# Mutating an antibody Fv against an ArsR family regulator

The target is an ArsR family transcriptional regulator from Bacteroidota, or possibly one domain of it.

Target sequence (residues written without a prefix): MTYTKKERFSKRYQYISTLSRALSHPARLAILDYLAQQNQCVSGDITDKIPLSRPTVSQHLQELRKAGLIKGSISGKHVYYCVNAENIKQMEQELHNFLWGLAARAVPCEIGEH

Starting Fv (heavy chain H: and light chain L:, each numbered sequentially): VH: QVQLQESGAEVMKPGASVKISCKATGYTFTDYIMEWMKQRPGGGLEYIGEIWPKVGSTYYNEKFKGKATFTADTSSNTAYMQLSSLTSEDSAVYYCARIRNPDMYWGQGTTLTVSS VL: DIELTQSPATLSVTPGDSVSLSCRASQSVEYLLHWYQQKSHEPPRLLIKYASVLDSGIPSRFSGSGSGTDFTLSINSVETEDFGMYFCGQKIFNLRTFGGGTKLEIK

The two are predicted to dock like this:
């Protein structure tokens, strides 16, 4: 359990950590790719596309929404989802700055590490 | 080859509006954020804000809200900045830029002079 | 908003001198501080990224140091091509800010 320990770190690290947790499940990656291929928001009933139970897919959709990777809207009795392109662009920029900053500052390893 | 071509120098009267263009070539215009910067004589750079042409989303530095308005025309690969209610404080060189480390591409700059 | 304060505003030197330029951030930017050079009638060029990493093709007489709020750009043995404006800059999340600049000029 790491909830209180996260708050000791910068807002930037907390942001990247939240994003990384949302992406840490292959089902959520598959859901994102599926949603990104659609021309419009789609119903969360996607069990014929994602090989998981309806409750499990719903839990993954909520995790993606909480992290800001998708947005939902209500139409009738259904919730419709699409990727949050604006947030994803900002998230991509912050992750790039982090990873590129690591790679750019890394020194050669002189002890034969592979 | 990435190039950003800005519109030409402008001389304007106080109270007028001006629209500066930035035509992008050499890359997929909708894939990247376009930023706008102001540089007054004496060299200080100020970030005005940005637009993502794919969706038209914008972000403005609070200092420039109400002053600057960004648009983009994805059919001509051109970003625009309109400056309204011009004053002498708006006299500067204005740049569009596509910046993502290590890559930086800047327009040539548009000189705006506001005088009565 | 993260303000960047550069000092000095102007630095007059003779070629061959070694110099240091300062940039102070109003709040920590960690290592996400970059240095730029601008010559007359040109847009800025990246020199130092992530506080201390030379960009490709930048001469080794340039170096950067610092983290958090206090940063230094050093030029060891200034050459005539080094005269011009120097800016520090950062963009955390959505807001890019620059320092006011330091003009490096011939004495």

Every structure and outcome here comes from computational prediction, with nothing measured in a laboratory.

## H:R100S/L:F93M

With H:R100S/L:F93M, the modelled interaction gets weaker. In the parent sequence, H:R100 forms a salt bridge with E92 and hydrogen-bonds to target H96, while L:F93 rests against R12, Y15 and E94. Serine lacks arginine's charge and reach, and methionine lacks a flat ring. Either loss could matter, but the candidate cannot be placed reliably on the target.

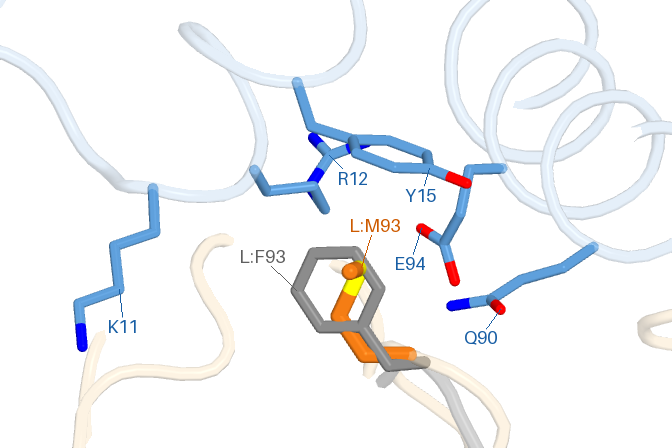
L:F93M is shown near K11, R12, Y15, Q90 and E94, with the old side chain gray, the new one orange and target residues blue. Each close-up shows one of several predicted models, with close polar atoms joined by dashes; the text follows the consensus of the predictions, so the two can differ.

## H:P102W/L:Y31H

H:P102W/L:Y31H makes the modelled interaction much weaker. H:P102, in CDR-H3, normally lies against W100, and L:Y31, in CDR-L1, against R105. Exchanging compact, rigid proline for tryptophan may disturb the loop, though the predicted arrangement is too uncertain to reveal new contacts or single out either mutation.

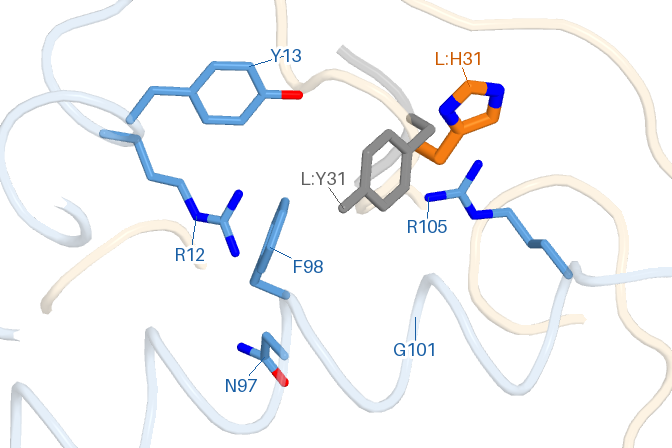
L:Y31H is shown with R12, Y13, N97, F98, G101 and R105.

## H:D31H/H:I33D

The modelled interaction strengthens with H:D31H/H:I33D in CDR-H1. Where H:I33 simply leaned on K89, aspartate forms a salt bridge with it and hydrogen-bonds to Q93. H:R100 also no longer sits close to the like-charged K89. These changes plausibly outweigh the lost backbone hydrogen bond from heavy position 31 to K89, although the mutations are not tested separately. Both enter the parent sequence.

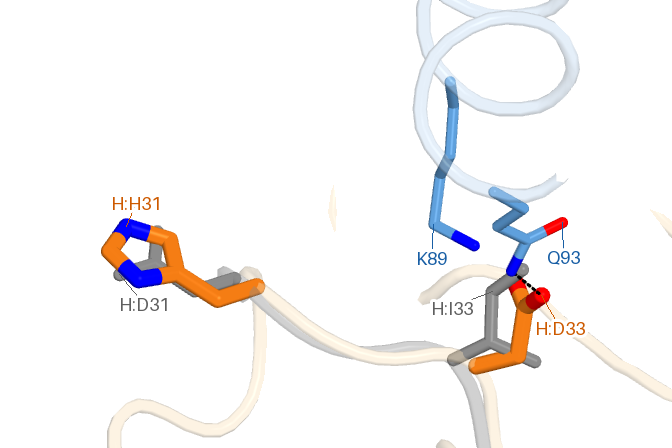
H:I33D and H:D31H are shown with K89 and Q93.

## H:V55L

H:V55L gives a stronger modelled interaction and is kept. Valine in this CDR-H2 position sits against E86, whereas the longer leucine only grazes A85 and E86. Such light contact does not explain the gain.

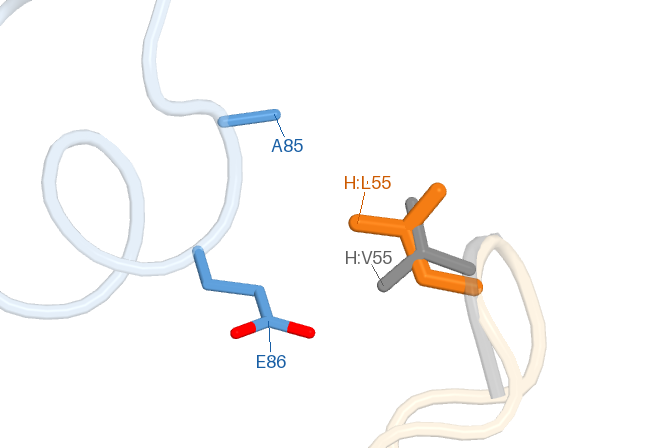
H:V55L is shown beside A85 and E86.

## H:L55Q

Under H:L55Q, the modelled interaction weakens. Glutamine still brushes A85 but loses E86, and L:F93 slips off R12 elsewhere. With valine, leucine and glutamine compared, a longer nonpolar side chain seems to suit this spot, so leucine stays.

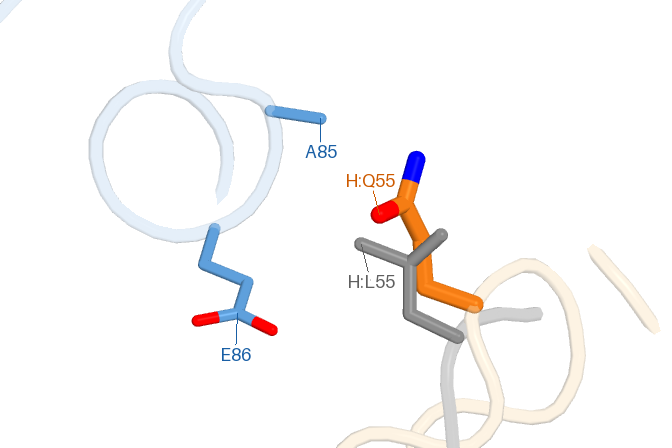
H:L55Q is shown beside A85 and E86.

## H:S57K/L:F93Y

Pairing H:S57K with L:F93Y weakens the modelled interaction. Lysine keeps serine's contact with E86 and adds a salt bridge. In CDR-L3, however, tyrosine fails to hold phenylalanine's contacts with K11, R12, Y15 and E94, including a backbone hydrogen bond to E94. Its hydroxyl may fit poorly there, a cost that could exceed any benefit from the new charge pair.

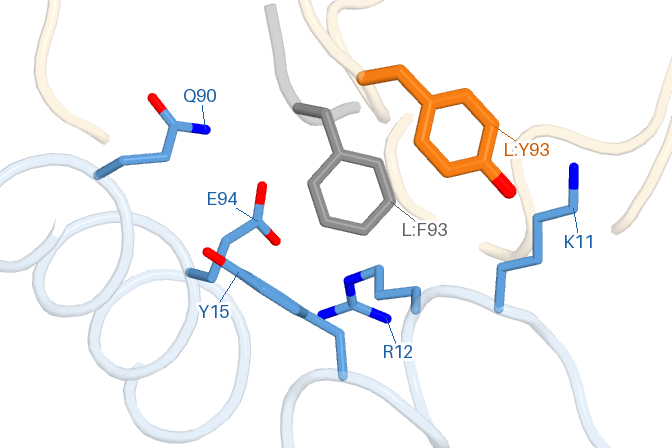
L:F93Y is shown among K11, R12, Y15, Q90 and E94.

## L:F93L

L:F93L alone also yields a weaker modelled interaction. Leucine retains Y15 and E94, along with the backbone hydrogen bond, but no longer reaches K11 or R12. Hydrophobicity by itself appears insufficient: the broad phenyl ring probably helps span these side chains.

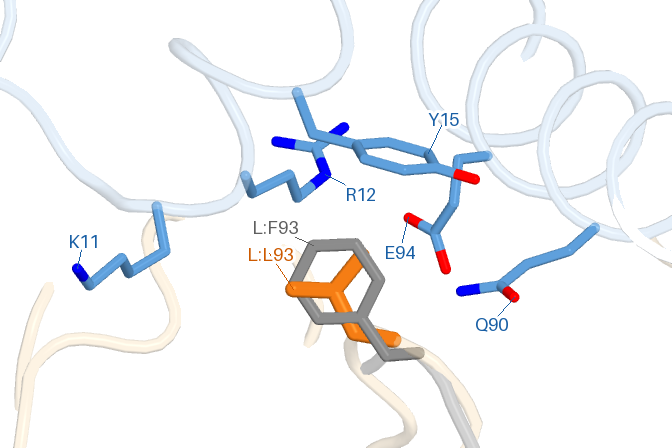
L:F93L is shown among K11, R12, Y15, Q90 and E94.

## H:W52H

The modelled interaction loses strength with H:W52H. Tryptophan in CDR-H2 covers A85 and K89, while histidine meets only K89. Neighbors pick up contacts, including a salt bridge from H:E50 to K89, but these apparently cannot replace the large ring's coverage of the helix.

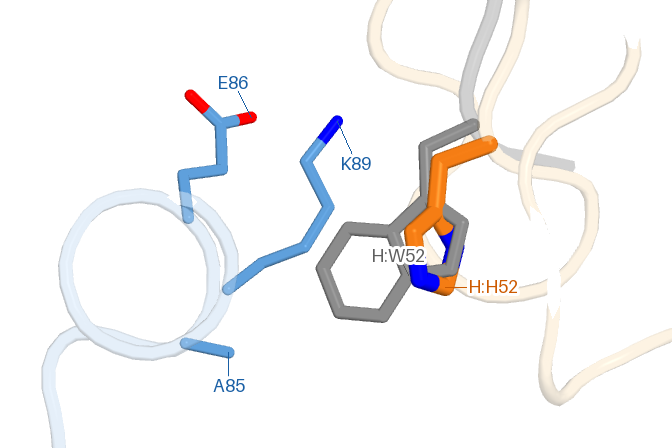
H:W52H is shown with A85, E86 and K89.

## H:R100L/H:P102K

After H:R100L/H:P102K, the modelled interaction is far weaker. Arginine's salt bridge to E92 and its contact with target H96 disappear, as does proline's contact with W100, and neither replacement settles against the target. Between them, H:N101 loses its backbone hydrogen bond to target H96. The pair seems to loosen CDR-H3 as a whole.

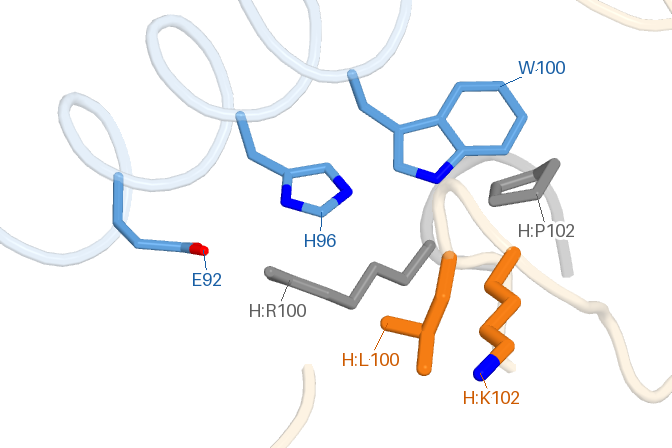
H:R100L and H:P102K are shown with target E92, H96 and W100.

## L:Y31G/L:S52T

L:Y31G/L:S52T leaves the modelled interaction weaker. Tyrosine lies across G101 and R105, but glycine has no side chain and only skims R105. At light position 52, serine and threonine both touch R105 lightly, so the missing ring is the likelier cause.

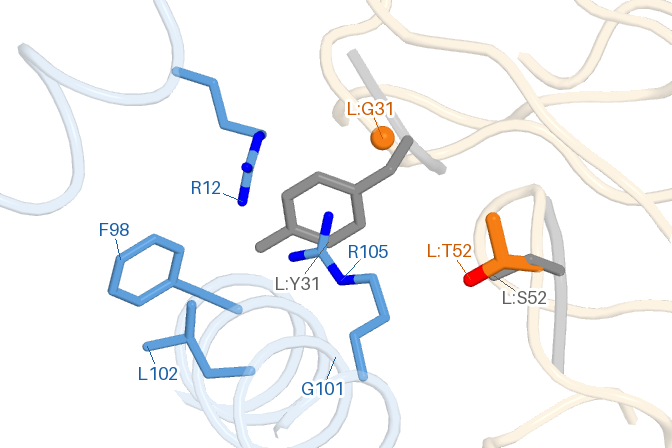
L:Y31G and L:S52T are shown with R12, F98, G101, L102 and R105.

## L:Y31P

A weaker modelled interaction follows L:Y31P. Proline keeps R105 but loses G101, and neighboring L:E30 gives up its links to S10, R12 and Y13. Proline's constrained backbone may reshape CDR-L1, adding to the cost of removing tyrosine.

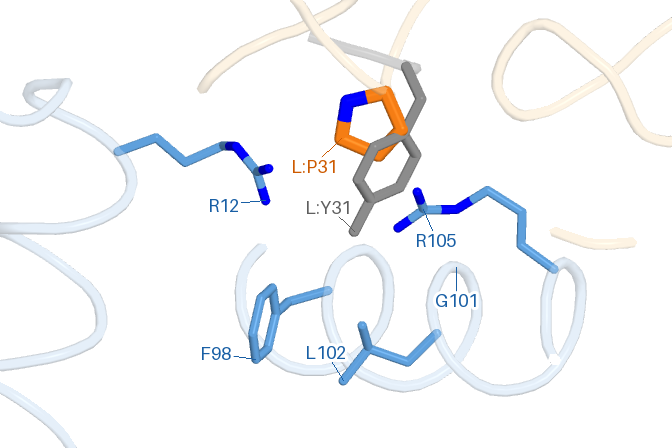
L:Y31P is shown with R12, F98, G101, L102 and R105.

## L:E30V

With L:E30V, the modelled interaction weakens sharply. Glutamate hydrogen-bonds to S10 in a target loop, forms a salt bridge with R12 and rests on Y13. Valine can make neither polar link and merely brushes R12 and Y13. H:N101 also loses its hydrogen bond to N97, and new bonds from L:Y50 and L:S52 to R105 do not compensate. This single mutation suggests that an acidic group near R12 matters greatly.

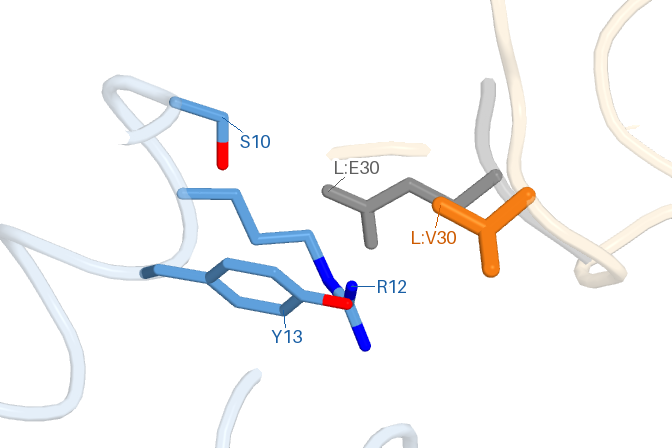
L:E30V is shown with S10, R12 and Y13.

## H:M104E

H:M104E strengthens the modelled interaction and joins the parent sequence. Neither methionine nor glutamate at this CDR-H3 position makes lasting contact with the target, and L:F93 loses its backbone hydrogen bond to E94. The contacts offer no explanation, though an indirect effect on loop shape or charge is possible.

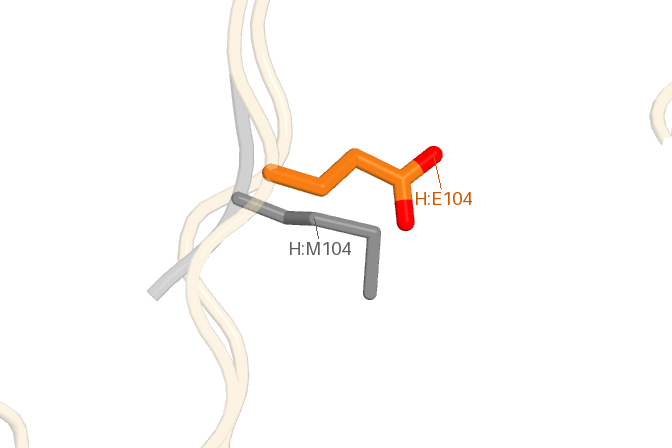
H:M104E is shown with no target residue near enough to draw.

## H:N101H/L:F93Y

The modelled interaction becomes much weaker with H:N101H/L:F93Y. Histidine preserves the backbone hydrogen bond to target H96, but loses asparagine's bond to N97 and its contact with W100. L:Y50 also lets go of the N97 backbone. Tyrosine at light position 93 again engages poorly, only grazing K11 and R12. Both mutations may contribute.

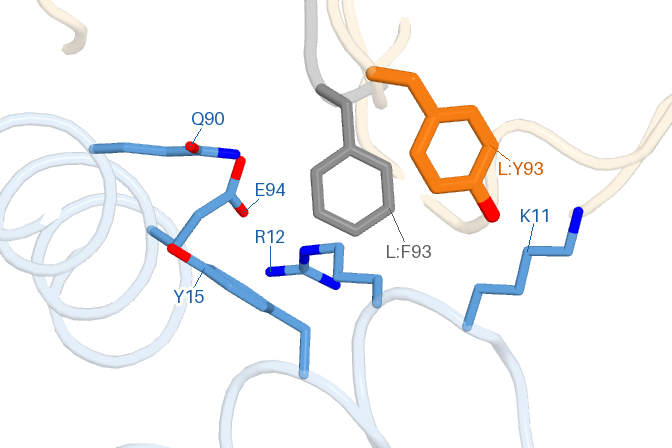
L:F93Y is shown among K11, R12, Y15, Q90 and E94.

## H:D33Y/L:N94K

H:D33Y/L:N94K produces a stronger modelled interaction, and both are carried forward. Tyrosine gives up aspartate's salt bridge to K89 and hydrogen bond to Q93, instead lying against both residues and hydrogen-bonding to the Q90 backbone. Lysine rests on Q90, which asparagine hardly reached. H:H31 gains a backbone hydrogen bond to K89, and H:R100 bonds to Q93, although it again approaches the positive K89.

Broader contact with this helix may more than repay the lost charge pair, but the credit cannot be divided. Both favored replacements at heavy position 33 engage Q93 and offer a polar group, unlike the original isoleucine.

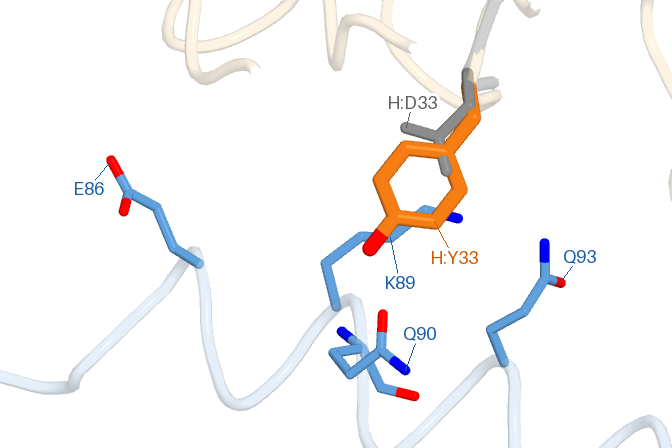
H:D33Y is shown with E86, K89, Q90 and Q93.

## H:S57T

H:S57T leaves the modelled interaction essentially unchanged. Threonine meets E86 as serine does, and H:L55 settles onto A85. The extra methyl group seems tolerated without clear benefit, so serine remains.

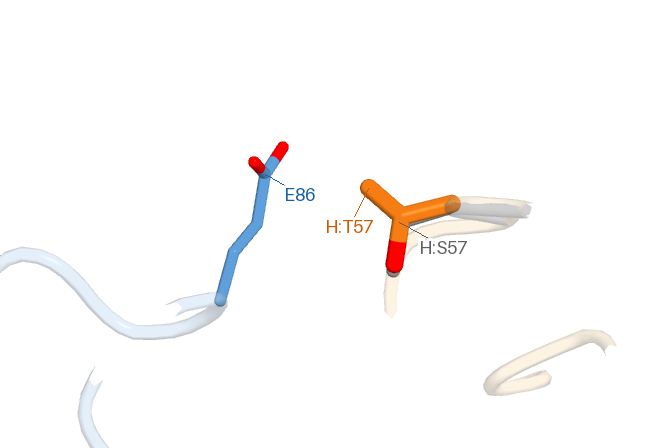
H:S57T is shown beside E86.

## H:W52F/H:P102I

For H:W52F/H:P102I, the modelled interaction is far weaker. In the parent sequence, H:W52 covers A85, E86 and K89, and H:P102 meets W100. The candidate has no dependable predicted position, so its contacts are unknown. A smaller ring and a less constrained loop could each hurt, even though both replacements are hydrophobic.

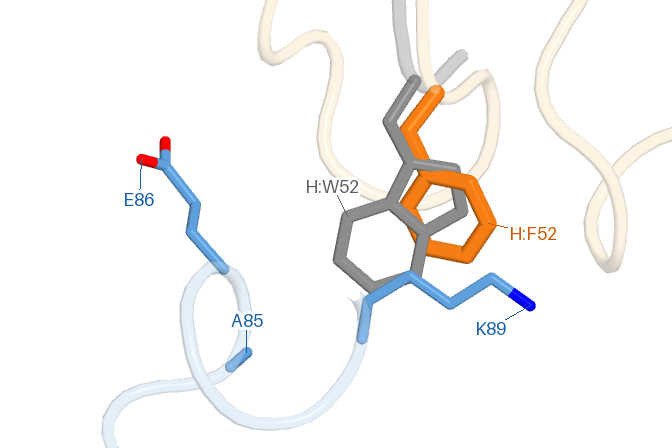
H:W52F is shown with A85, E86 and K89.

## The resulting design

The best design overall carries H:D31H/H:I33Y/H:V55L/H:M104E/L:N94K relative to the start. Its modelled interaction is far stronger, and its interface is predicted with confidence.

Final Fv: VH: QVQLQESGAEVMKPGASVKISCKATGYTFTHYYMEWMKQRPGGGLEYIGEIWPKLGSTYYNEKFKGKATFTADTSSNTAYMQLSSLTSEDSAVYYCARIRNPDEYWGQGTTLTVSS VL: DIELTQSPATLSVTPGDSVSLSCRASQSVEYLLHWYQQKSHEPPRLLIKYASVLDSGIPSRFSGSGSGTDFTLSINSVETEDFGMYFCGQKIFKLRTFGGGTKLEIK

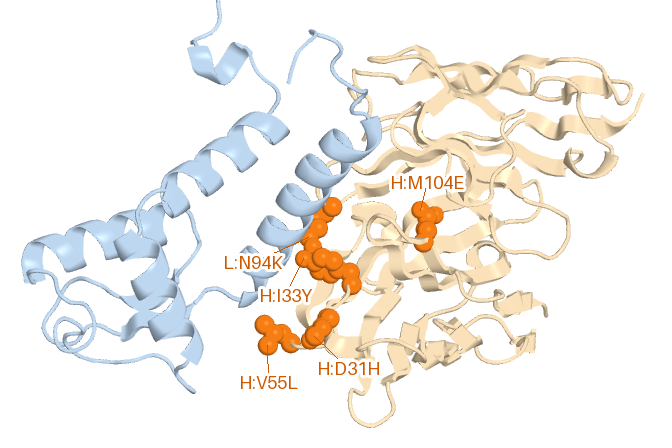
The whole final complex is shown with the target pale blue, the binder pale orange and side chains that differ from the start as orange spheres.

## What this target wants from a binder

Around S10 to Y15, the predictions favor an acidic L:E30 for S10 and R12, and a plain phenyl ring at L:F93 spanning K11, R12, Y15 and E94. Toward G101 and R105, they favor the aromatic L:Y31, with the untested L:Y50 also covering W100 and G101.

Along A85 to Q93, they favor a large ring at H:W52, and H:Y33 together with L:K94 around Q90. Leucine is preferred at heavy position 55, while serine and threonine serve equally at 57. H:E104 is favored for reasons the contacts leave open.

From E92 to W100, the predictions favor keeping H:R100 for its charge and reach, H:N101 for hydrogen bonding and H:P102 for compact contact with W100. These were changed only in pairs, so their individual importance is less certain.

The predictions argue against removing the charge at L:E30, shrinking the rings at H:W52, L:Y31 or L:F93, and disturbing H:R100 through H:P102. Tyrosine at light position 93 also fares poorly in both pairings tried, even when a salt bridge is gained elsewhere.